The target is a Streptococcus glycosyltransferase.

Target sequence: MKVNILMSTYNGQQFLAEQIRSIQDQSYTDWTLFIRDDGSSDNTKEILKDFEHQDSRIHLIDSDKSDNLGVIKSFHKLVNHHRADYYFFSDQDDVWLPNKLELSLKEAQNYLADLPLMVYM

Starting nanobody, numbered sequentially along the chain: QVQLQESGGGLVQAGGSLRLSCAASERPISTMIVGWFRQGPGKEREFAAAINGGDGSTYYADSVKGRFTISRDNDKNTVYLQMNSLKPDDTAVYYCAAFEEVPVSTSSSLIFKAYWGQGTQVTVSS

Backbone model:
Amino acid sequence: MKVNILMSTYNGQQFLAEQIRSIQDQSYTDWTLFIRDDGSSDNTKEILKDFEHQDSRIHLIDSDKSDNLGVIKSFHKLVNHHRADYYFFSDQDDVWLPNKLELSLKEAQNYLADLPLMVYM
Amino acid sequence: QVQLQESGGGLVQAGGSLRLSCAASERPISTMIVGWFRQGPGKEREFAAAINGGDGSTYYADSVKGRFTISRDNDKNTVYLQMNSLKPDDTAVYYCAAFEEVPVSTSSSLIFKAYWGQGTQVTVSS
Repeated sequence: MKVNILMSTYNGQQFLAEQIRSIQDQSYTDWTLFIRDDGSSDNTKEILKDFEHQDSRIHLIDSDKSDNLGVIKSFHKLVNHHRADYYFFSDQDDVWLPNKLELSLKEAQNYLADLPLMVYM
Repeated sequence: QVQLQESGGGLVQAGGSLRLSCAASERPISTMIVGWFRQGPGKEREFAAAINGGDGSTYYADSVKGRFTISRDNDKNTVYLQMNSLKPDDTAVYYCAAFEEVPVSTSSSLIFKAYWGQGTQVTVSS
């Protein structure tokens, strides 16, 4: 299963590196991280460029000048680079436990397997 | 698992119209966000239009706004893309995609399962 992770950043220099490292340390490894910076004025952009250079699974994407329409516009940016089976949204300062992707994917698959089938709809 | 079946592609002259359909199996589109994405020759895939199957809210890329209309028929579990005033630049493979939110008790993150159609070719000739 291919996973795409979306993160937005704004003036996150204090916590951003720890957050990204927690994603890099995941037991589930088949992911790509797309990061949109929303106009940071601190060291955030330099931190992001360093991670993009060091890890081929990390991609910076341009900020869209149009309004953020939440999930729908975020999916546009994700689709342009890679199709995925699951899309995760990450905050810049909410460190992930090492098995978050693994356990979340297992729970998601169990949830979807238990949904009722549509009949005569 | 949910399967998406696109139809309605083909060859049309500039200025013409086509209507694409995306039929979903297994689960109702009323619980999903359904959208159309397109990839022209030598171009990256781009968003065209999307609809929230629940509340019917619609969203359009600037390049298609005013010419394309997305709609849904929940009884047929189908999303439509009406494409009017077609231009050669609209030539692309059009993909239907559906995004279904998945609650996960161990995470505050939003998580979506994505389903992708195989694509349907639209060719607009001058």

All structures and binding effects here are computed predictions, not measurements.

## Round 1: F99W

There is reason to expect that F99W, in CDR3, makes binding neither stronger nor weaker. The phenylalanine rests against target F75 and Y87, and tryptophan finds the same partners. This aromatic patch apparently has room for a larger ring without rewarding it here. The starting design remains the reference, the best design so far.

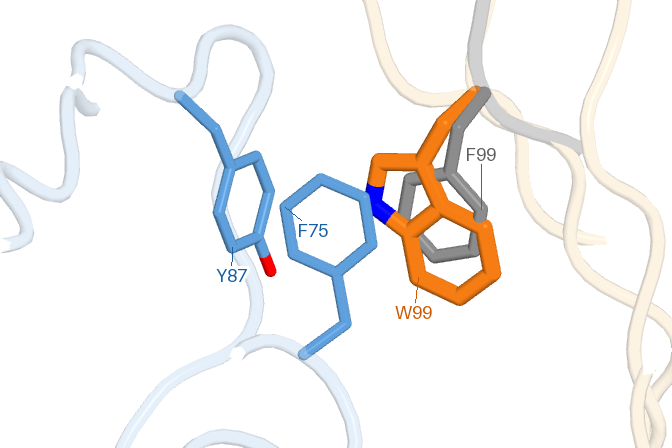
F99W beside target F75 and Y87, with the old side chain gray, the new one orange and target residues blue. Dashes in these pictures mark polar contacts in a single prediction; only those that persist from model to model count as bonds in the text.

## Round 2: F99L, S105Y, T106S

For the variant with F99L, S105Y and T106S, all in CDR3, we'd expect binding on par with the reference's. Leucine keeps target F75 but trades Y87 for S74 and L78. Tyrosine loses the hydrogen bonds that binder S105 makes to target E107, while the new S106 picks one up. Gains and losses may cancel, and the reference stands.

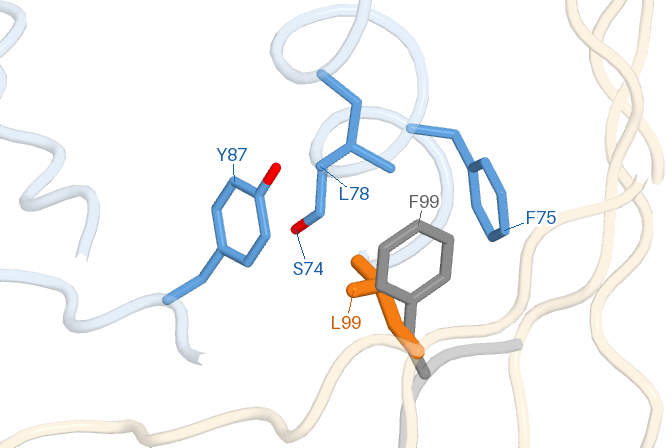
F99L with target S74, F75, L78 and Y87.

## Round 3: Y59H, P103S

With Y59H in CDR2 and P103S in CDR3, the predicted association seems to hold. Histidine stays on target I72 and exchanges L69 for K73. Serine only grazes target Y111, where the proline ring lay. New contacts elsewhere, including a hydrogen bond from binder E44 to target H81, may compensate. Neither change is kept.

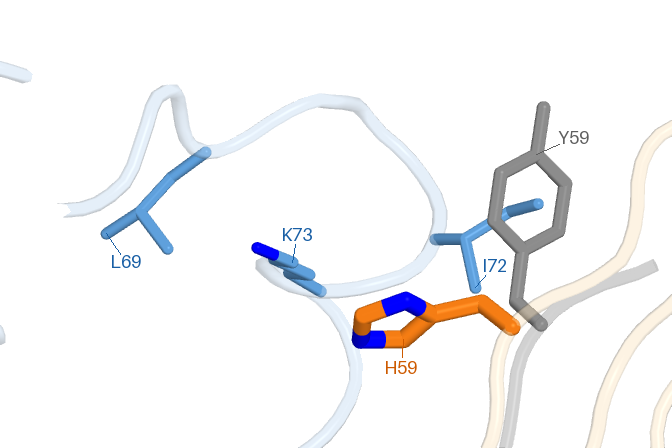
Y59H with target L69, I72 and K73.

## Round 4: F99W, E100K, Y115Q

Here is the call for F99W, E100K and Y115Q in CDR3: predicted binding is sharply down. No reliable complex emerges, so the new contacts are unknown. Since F99W alone is neutral, suspicion falls on the other changes or the combination. Binder E100 and Y115 only brush the target around L112, but reversing a charge and removing a ring could disturb the loop's shape. The set is discarded.

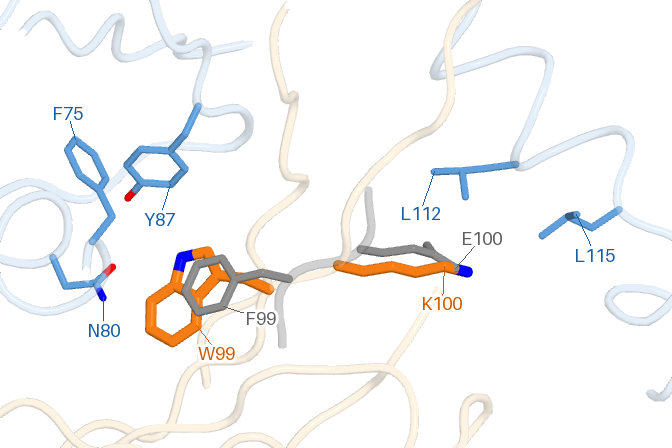
F99W and E100K with target F75, N80, Y87, L112 and L115.

## Round 5: I111M

There is reason to expect that I111M, in CDR3, weakens binding. Isoleucine sits against target F88, while the longer methionine also reaches Y86, S104, L105 and A108. Touching more residues does not help here, perhaps because a flexible chain costs more to order than a compact, branched one. Isoleucine stays.

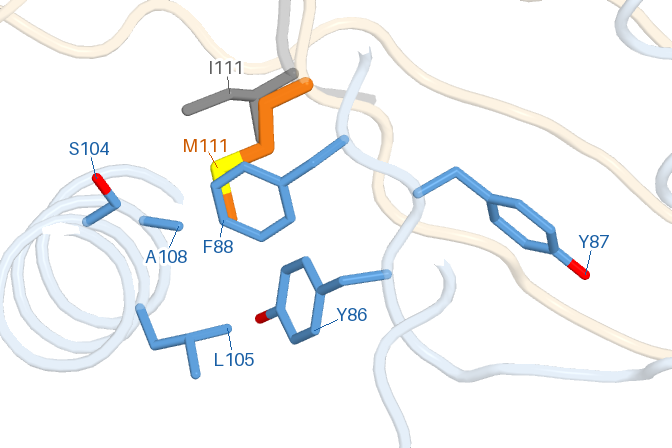
I111M with target Y86, Y87, F88, S104, L105 and A108.

## Round 6: S105P, F112M, K113E

For the variant with S105P, F112M and K113E in CDR3, we'd expect much weaker binding than the reference's. It cannot be placed on the target with confidence. In the reference, binder S105 hydrogen-bonds to target E107, F112 nestles among target V71, F75 and F89, and K113 lies along target Y86 and L112. Proline removes a backbone donor, methionine removes a ring and glutamate reverses a charge. Any of these could be responsible, and all are dropped.

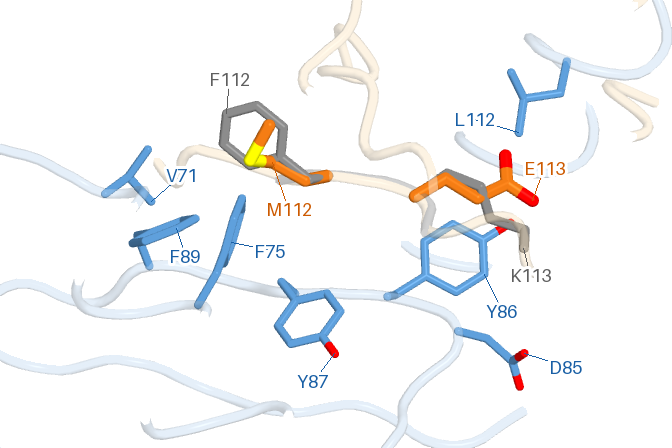
F112M and K113E with target V71, F75, D85, Y86, Y87, F89 and L112.

## Round 7: A50S, S105R, S109N

With A50S in CDR2 plus S105R and S109N in CDR3, the predicted association seems to improve. Alanine touches target I72, whereas serine's hydroxyl lets it hydrogen-bond to target H76. Arginine keeps the backbone hydrogen bond to target E107 and adds a salt bridge. Asparagine preserves the serine's hydrogen bonds to target K100 and the F89 backbone. The added polar pairings are plausible contributors, though this round cannot separate them. The variant becomes the reference.

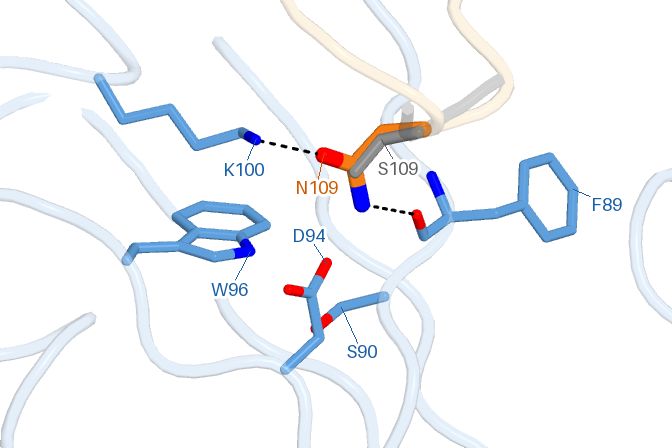
S109N with target F89, S90, D94, W96 and K100.

## Round 8: N52E, F99W

Here is the call for N52E in CDR2 and F99W in CDR3: predicted binding is up. Asparagine has no lasting target contact, but the longer glutamate reaches target I72, and binder Y59 regains its own contact there. Tryptophan again lies on target F75 and Y87. Its neutral showing in round 1 hints that N52E matters, but the background differs now, so credit remains uncertain. Both changes join the reference.

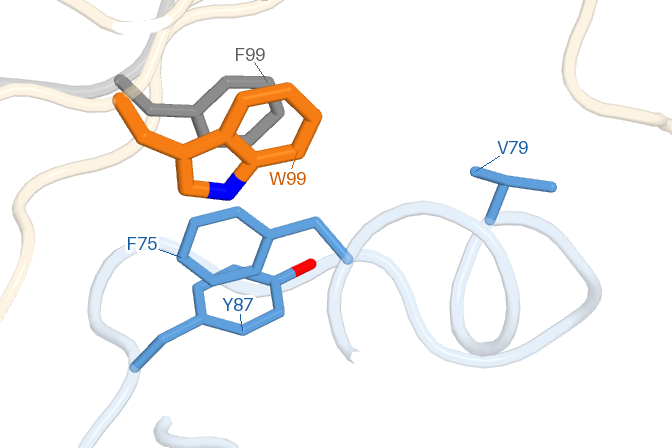
F99W with target F75, V79 and Y87.

## Round 9: P28D, I29R, R105D

There is reason to expect that P28D and I29R in CDR1, with R105D in CDR3, leave binding about the same. D28 touches target M118, which proline does not steadily do in this reference, and position 29 stays out of contact. D105 puts a negative charge near target E107 yet retains the backbone hydrogen bond, which may matter more than the side chain's charge. Nothing is carried forward.

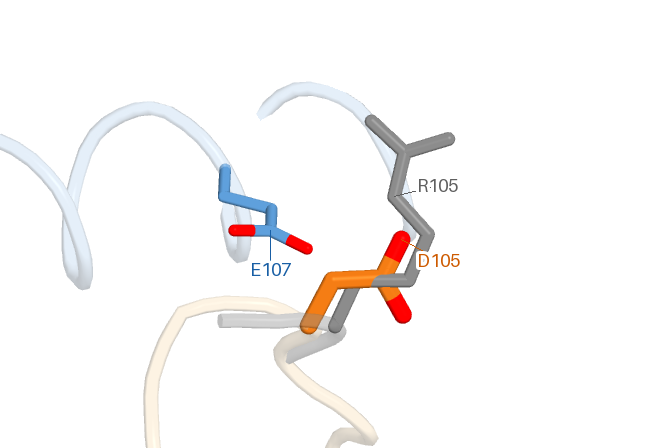
R105D with target E107.

## Round 10: Y59I, S107P, I111P

For the variant with Y59I in CDR2 and S107P and I111P in CDR3, we'd expect far weaker binding than the reference's. I59 keeps target I72 but loses H76, and P111 still touches target F88. P107 gives up serine's hydrogen bond to target K100, and binder N109 loses its bond to that lysine too. Binder V104 and T106 also shed contacts, suggesting that the prolines distort the loop. The reference is unchanged.

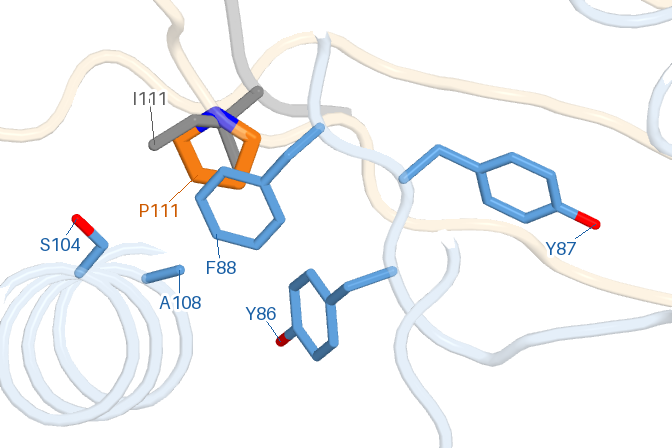
I111P with target Y86, Y87, F88, S104 and A108.

## Round 11: S50A

With S50A, which restores the original CDR2 residue, the predicted association seems to deteriorate. Removing the hydroxyl removes the hydrogen bond to target H76, and alanine finds no steady replacement contact. This isolated change supports a real contribution from A50S in round 7, so serine stays.

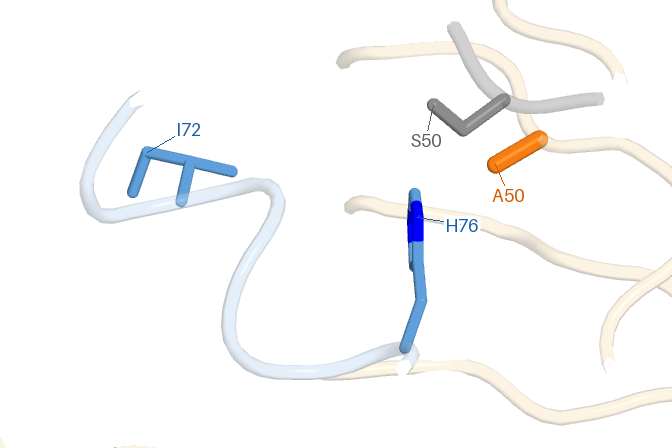
S50A with target I72 and H76.

## Round 12: S50G, S107G, A114S

Here is the call for S50G in CDR2 with S107G and A114S in CDR3: predicted binding is down. The glycines forfeit hydrogen bonds to target H76 and K100, respectively. S114 keeps alanine's contacts with target D85 and Y87 and adds hydrogen bonds to the backbone of A84 and D85, apparently without covering the losses. The drop fits round 11, though position 50 is not isolated here. All are set aside.

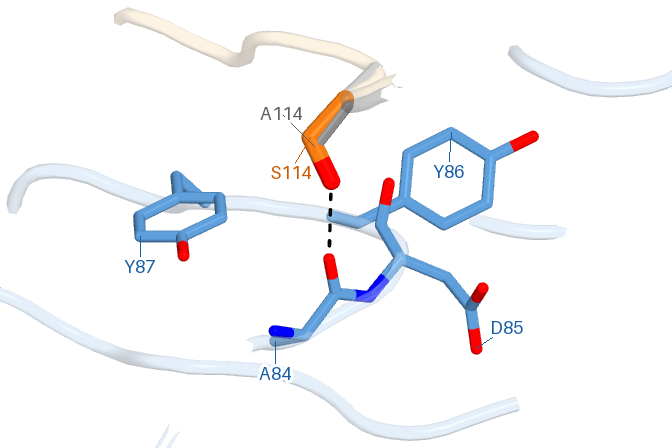
A114S with target A84, D85, Y86 and Y87.

## Round 13: G54R

There is reason to expect that G54R, in CDR2, strengthens binding. Neither glycine nor arginine steadily touches the target, and binder E52 even loses its contact with target I72, so the contacts do not explain the gain. An effect on loop shape or overall charge is only a guess. This variant is the new reference.

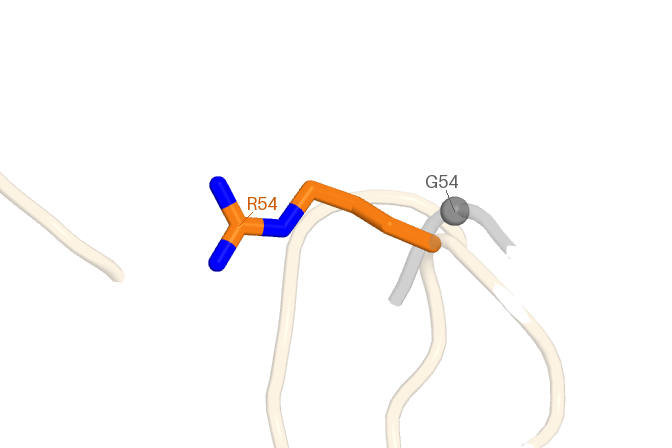
G54R, with no target residue close enough to draw.

## Round 14: Y115S

For the Y115S variant, in CDR3, we'd expect weaker binding than the reference's. Tyrosine only skims target L112, and serine makes no stable contact. So small a loss hardly explains the result, and the ring may instead support the binder's own loop. That would also fit round 4, which includes Y115Q. Tyrosine is retained.

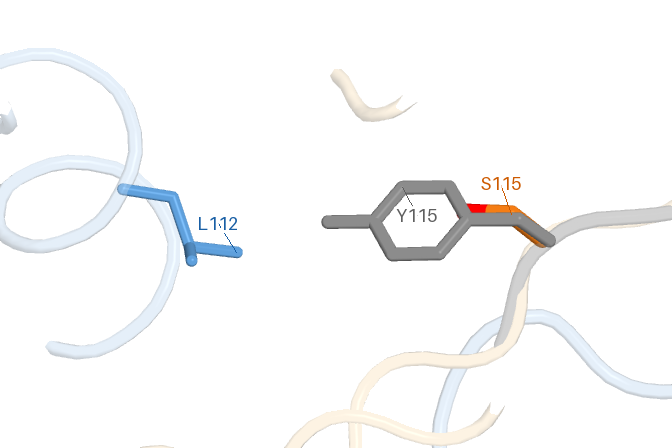
Y115S with target L112.

## Round 15: P28L, Y59R, F112I

With P28L in CDR1, Y59R in CDR2 and F112I in CDR3, the predicted association seems to weaken. Leucine touches target M118, as proline does in this reference. Arginine only grazes target K73 and H76, where tyrosine lies against I72 and H76. Isoleucine keeps target F75, F89 and the backbone bond to Y87, but swaps V71 for I72. Losing either aromatic ring could loosen the fit, and the variant is dropped.

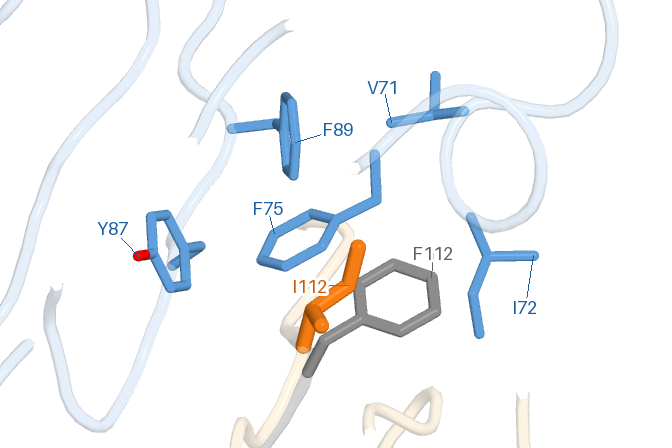
F112I with target V71, I72, F75, Y87 and F89.

## Round 16: P103E, N109I, F112G

Here is the call for P103E, N109I and F112G in CDR3: predicted binding is far down, with no dependable placement on the target. Glutamate replaces a proline resting on target Y111. Isoleucine's side chain cannot make asparagine's hydrogen bonds to target K100 and the F89 backbone. Glycine would leave a cavity among target V71, F75 and F89. Blame cannot be divided, and none is kept.

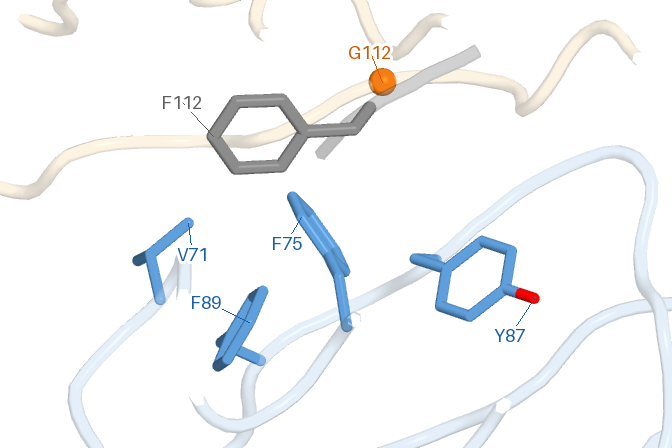
F112G, laid onto the reference's pose, with target V71, F75, Y87 and F89.

## Round 17: R27V, W99F, V102W

There is reason to expect that R27V in CDR1, with W99F and V102W in CDR3, makes binding much weaker. No trustworthy complex results. In the reference, binder R27 touches target L115, and V102 fits against target A108, Y111 and L112. Phenylalanine at 99 is tolerated earlier, so crowding by W102 is a reasonable suspect, though R27V cannot be excluded. The reference stands.

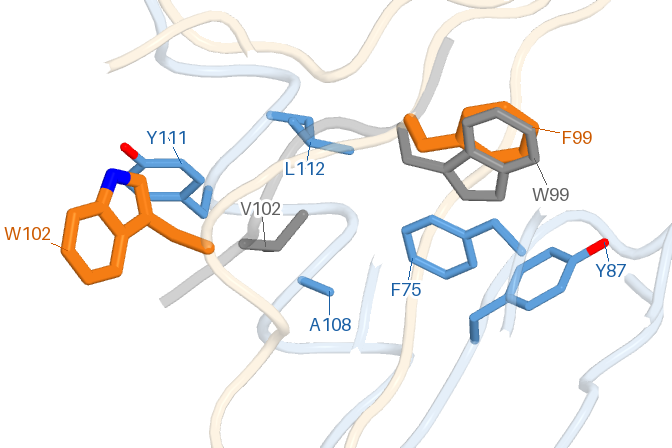
V102W and W99F, laid onto the reference's pose, with target F75, Y87, A108, Y111 and L112.

## Round 18: R105L

For the R105L variant, in CDR3, we'd expect binding on par with the reference's. Leucine loses the salt bridge with target E107 but keeps the backbone hydrogen bond. As round 9 suggests, the charge pairing seems dispensable. Arginine stays by default.

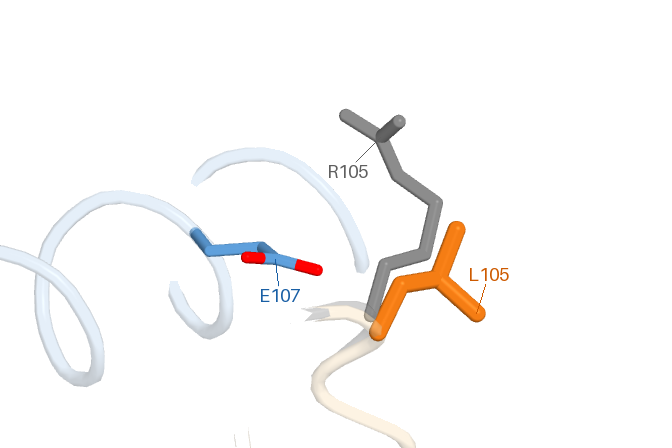
R105L with target E107.

## The resulting design

The best design comes from round 13 and carries A50S, N52E, G54R, F99W, S105R and S109N. Its interface is confidently modelled, and its predicted binding is far stronger than the starting design's.

Final sequence: QVQLQESGGGLVQAGGSLRLSCAASERPISTMIVGWFRQGPGKEREFAASIEGRDGSTYYADSVKGRFTISRDNDKNTVYLQMNSLKPDDTAVYYCAAWEEVPVRTSSNLIFKAYWGQGTQVTVSS

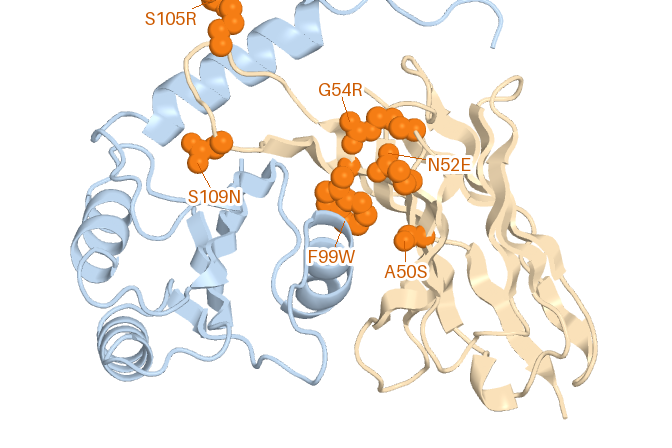
The final complex, with the target pale blue, the binder pale orange and side chains that differ from the start as orange spheres.

## What the predictions favor

CDR3 carries most of the modelled interface. The backbones of binder L110, F112 and A114 pair with target F89, Y87 and D85. Along that stretch, the predictions favor isoleucine at 111 against target F88 and, less certainly, phenylalanine at 112 among target V71, F75 and F89. Binder 99 accepts phenylalanine or tryptophan against target F75 and Y87, while compact valines at 102 and 104 fit the target helix around A108.

Among polar contacts, binder S50 facing target H76 has the clearest support. Serine or asparagine at binder 109 can hydrogen-bond to target K100 and the F89 backbone. Binder 105 tolerates varied side chains near target E107. Binder R54 and Y115 are favored despite little or no direct contact.

The predictions argue against alanine at 50, methionine at 111 and serine at 115. From combined changes only, they also caution against new prolines in CDR3, charge reversals at 100 or 113, a bulky residue at 102 and removing the ring at 112.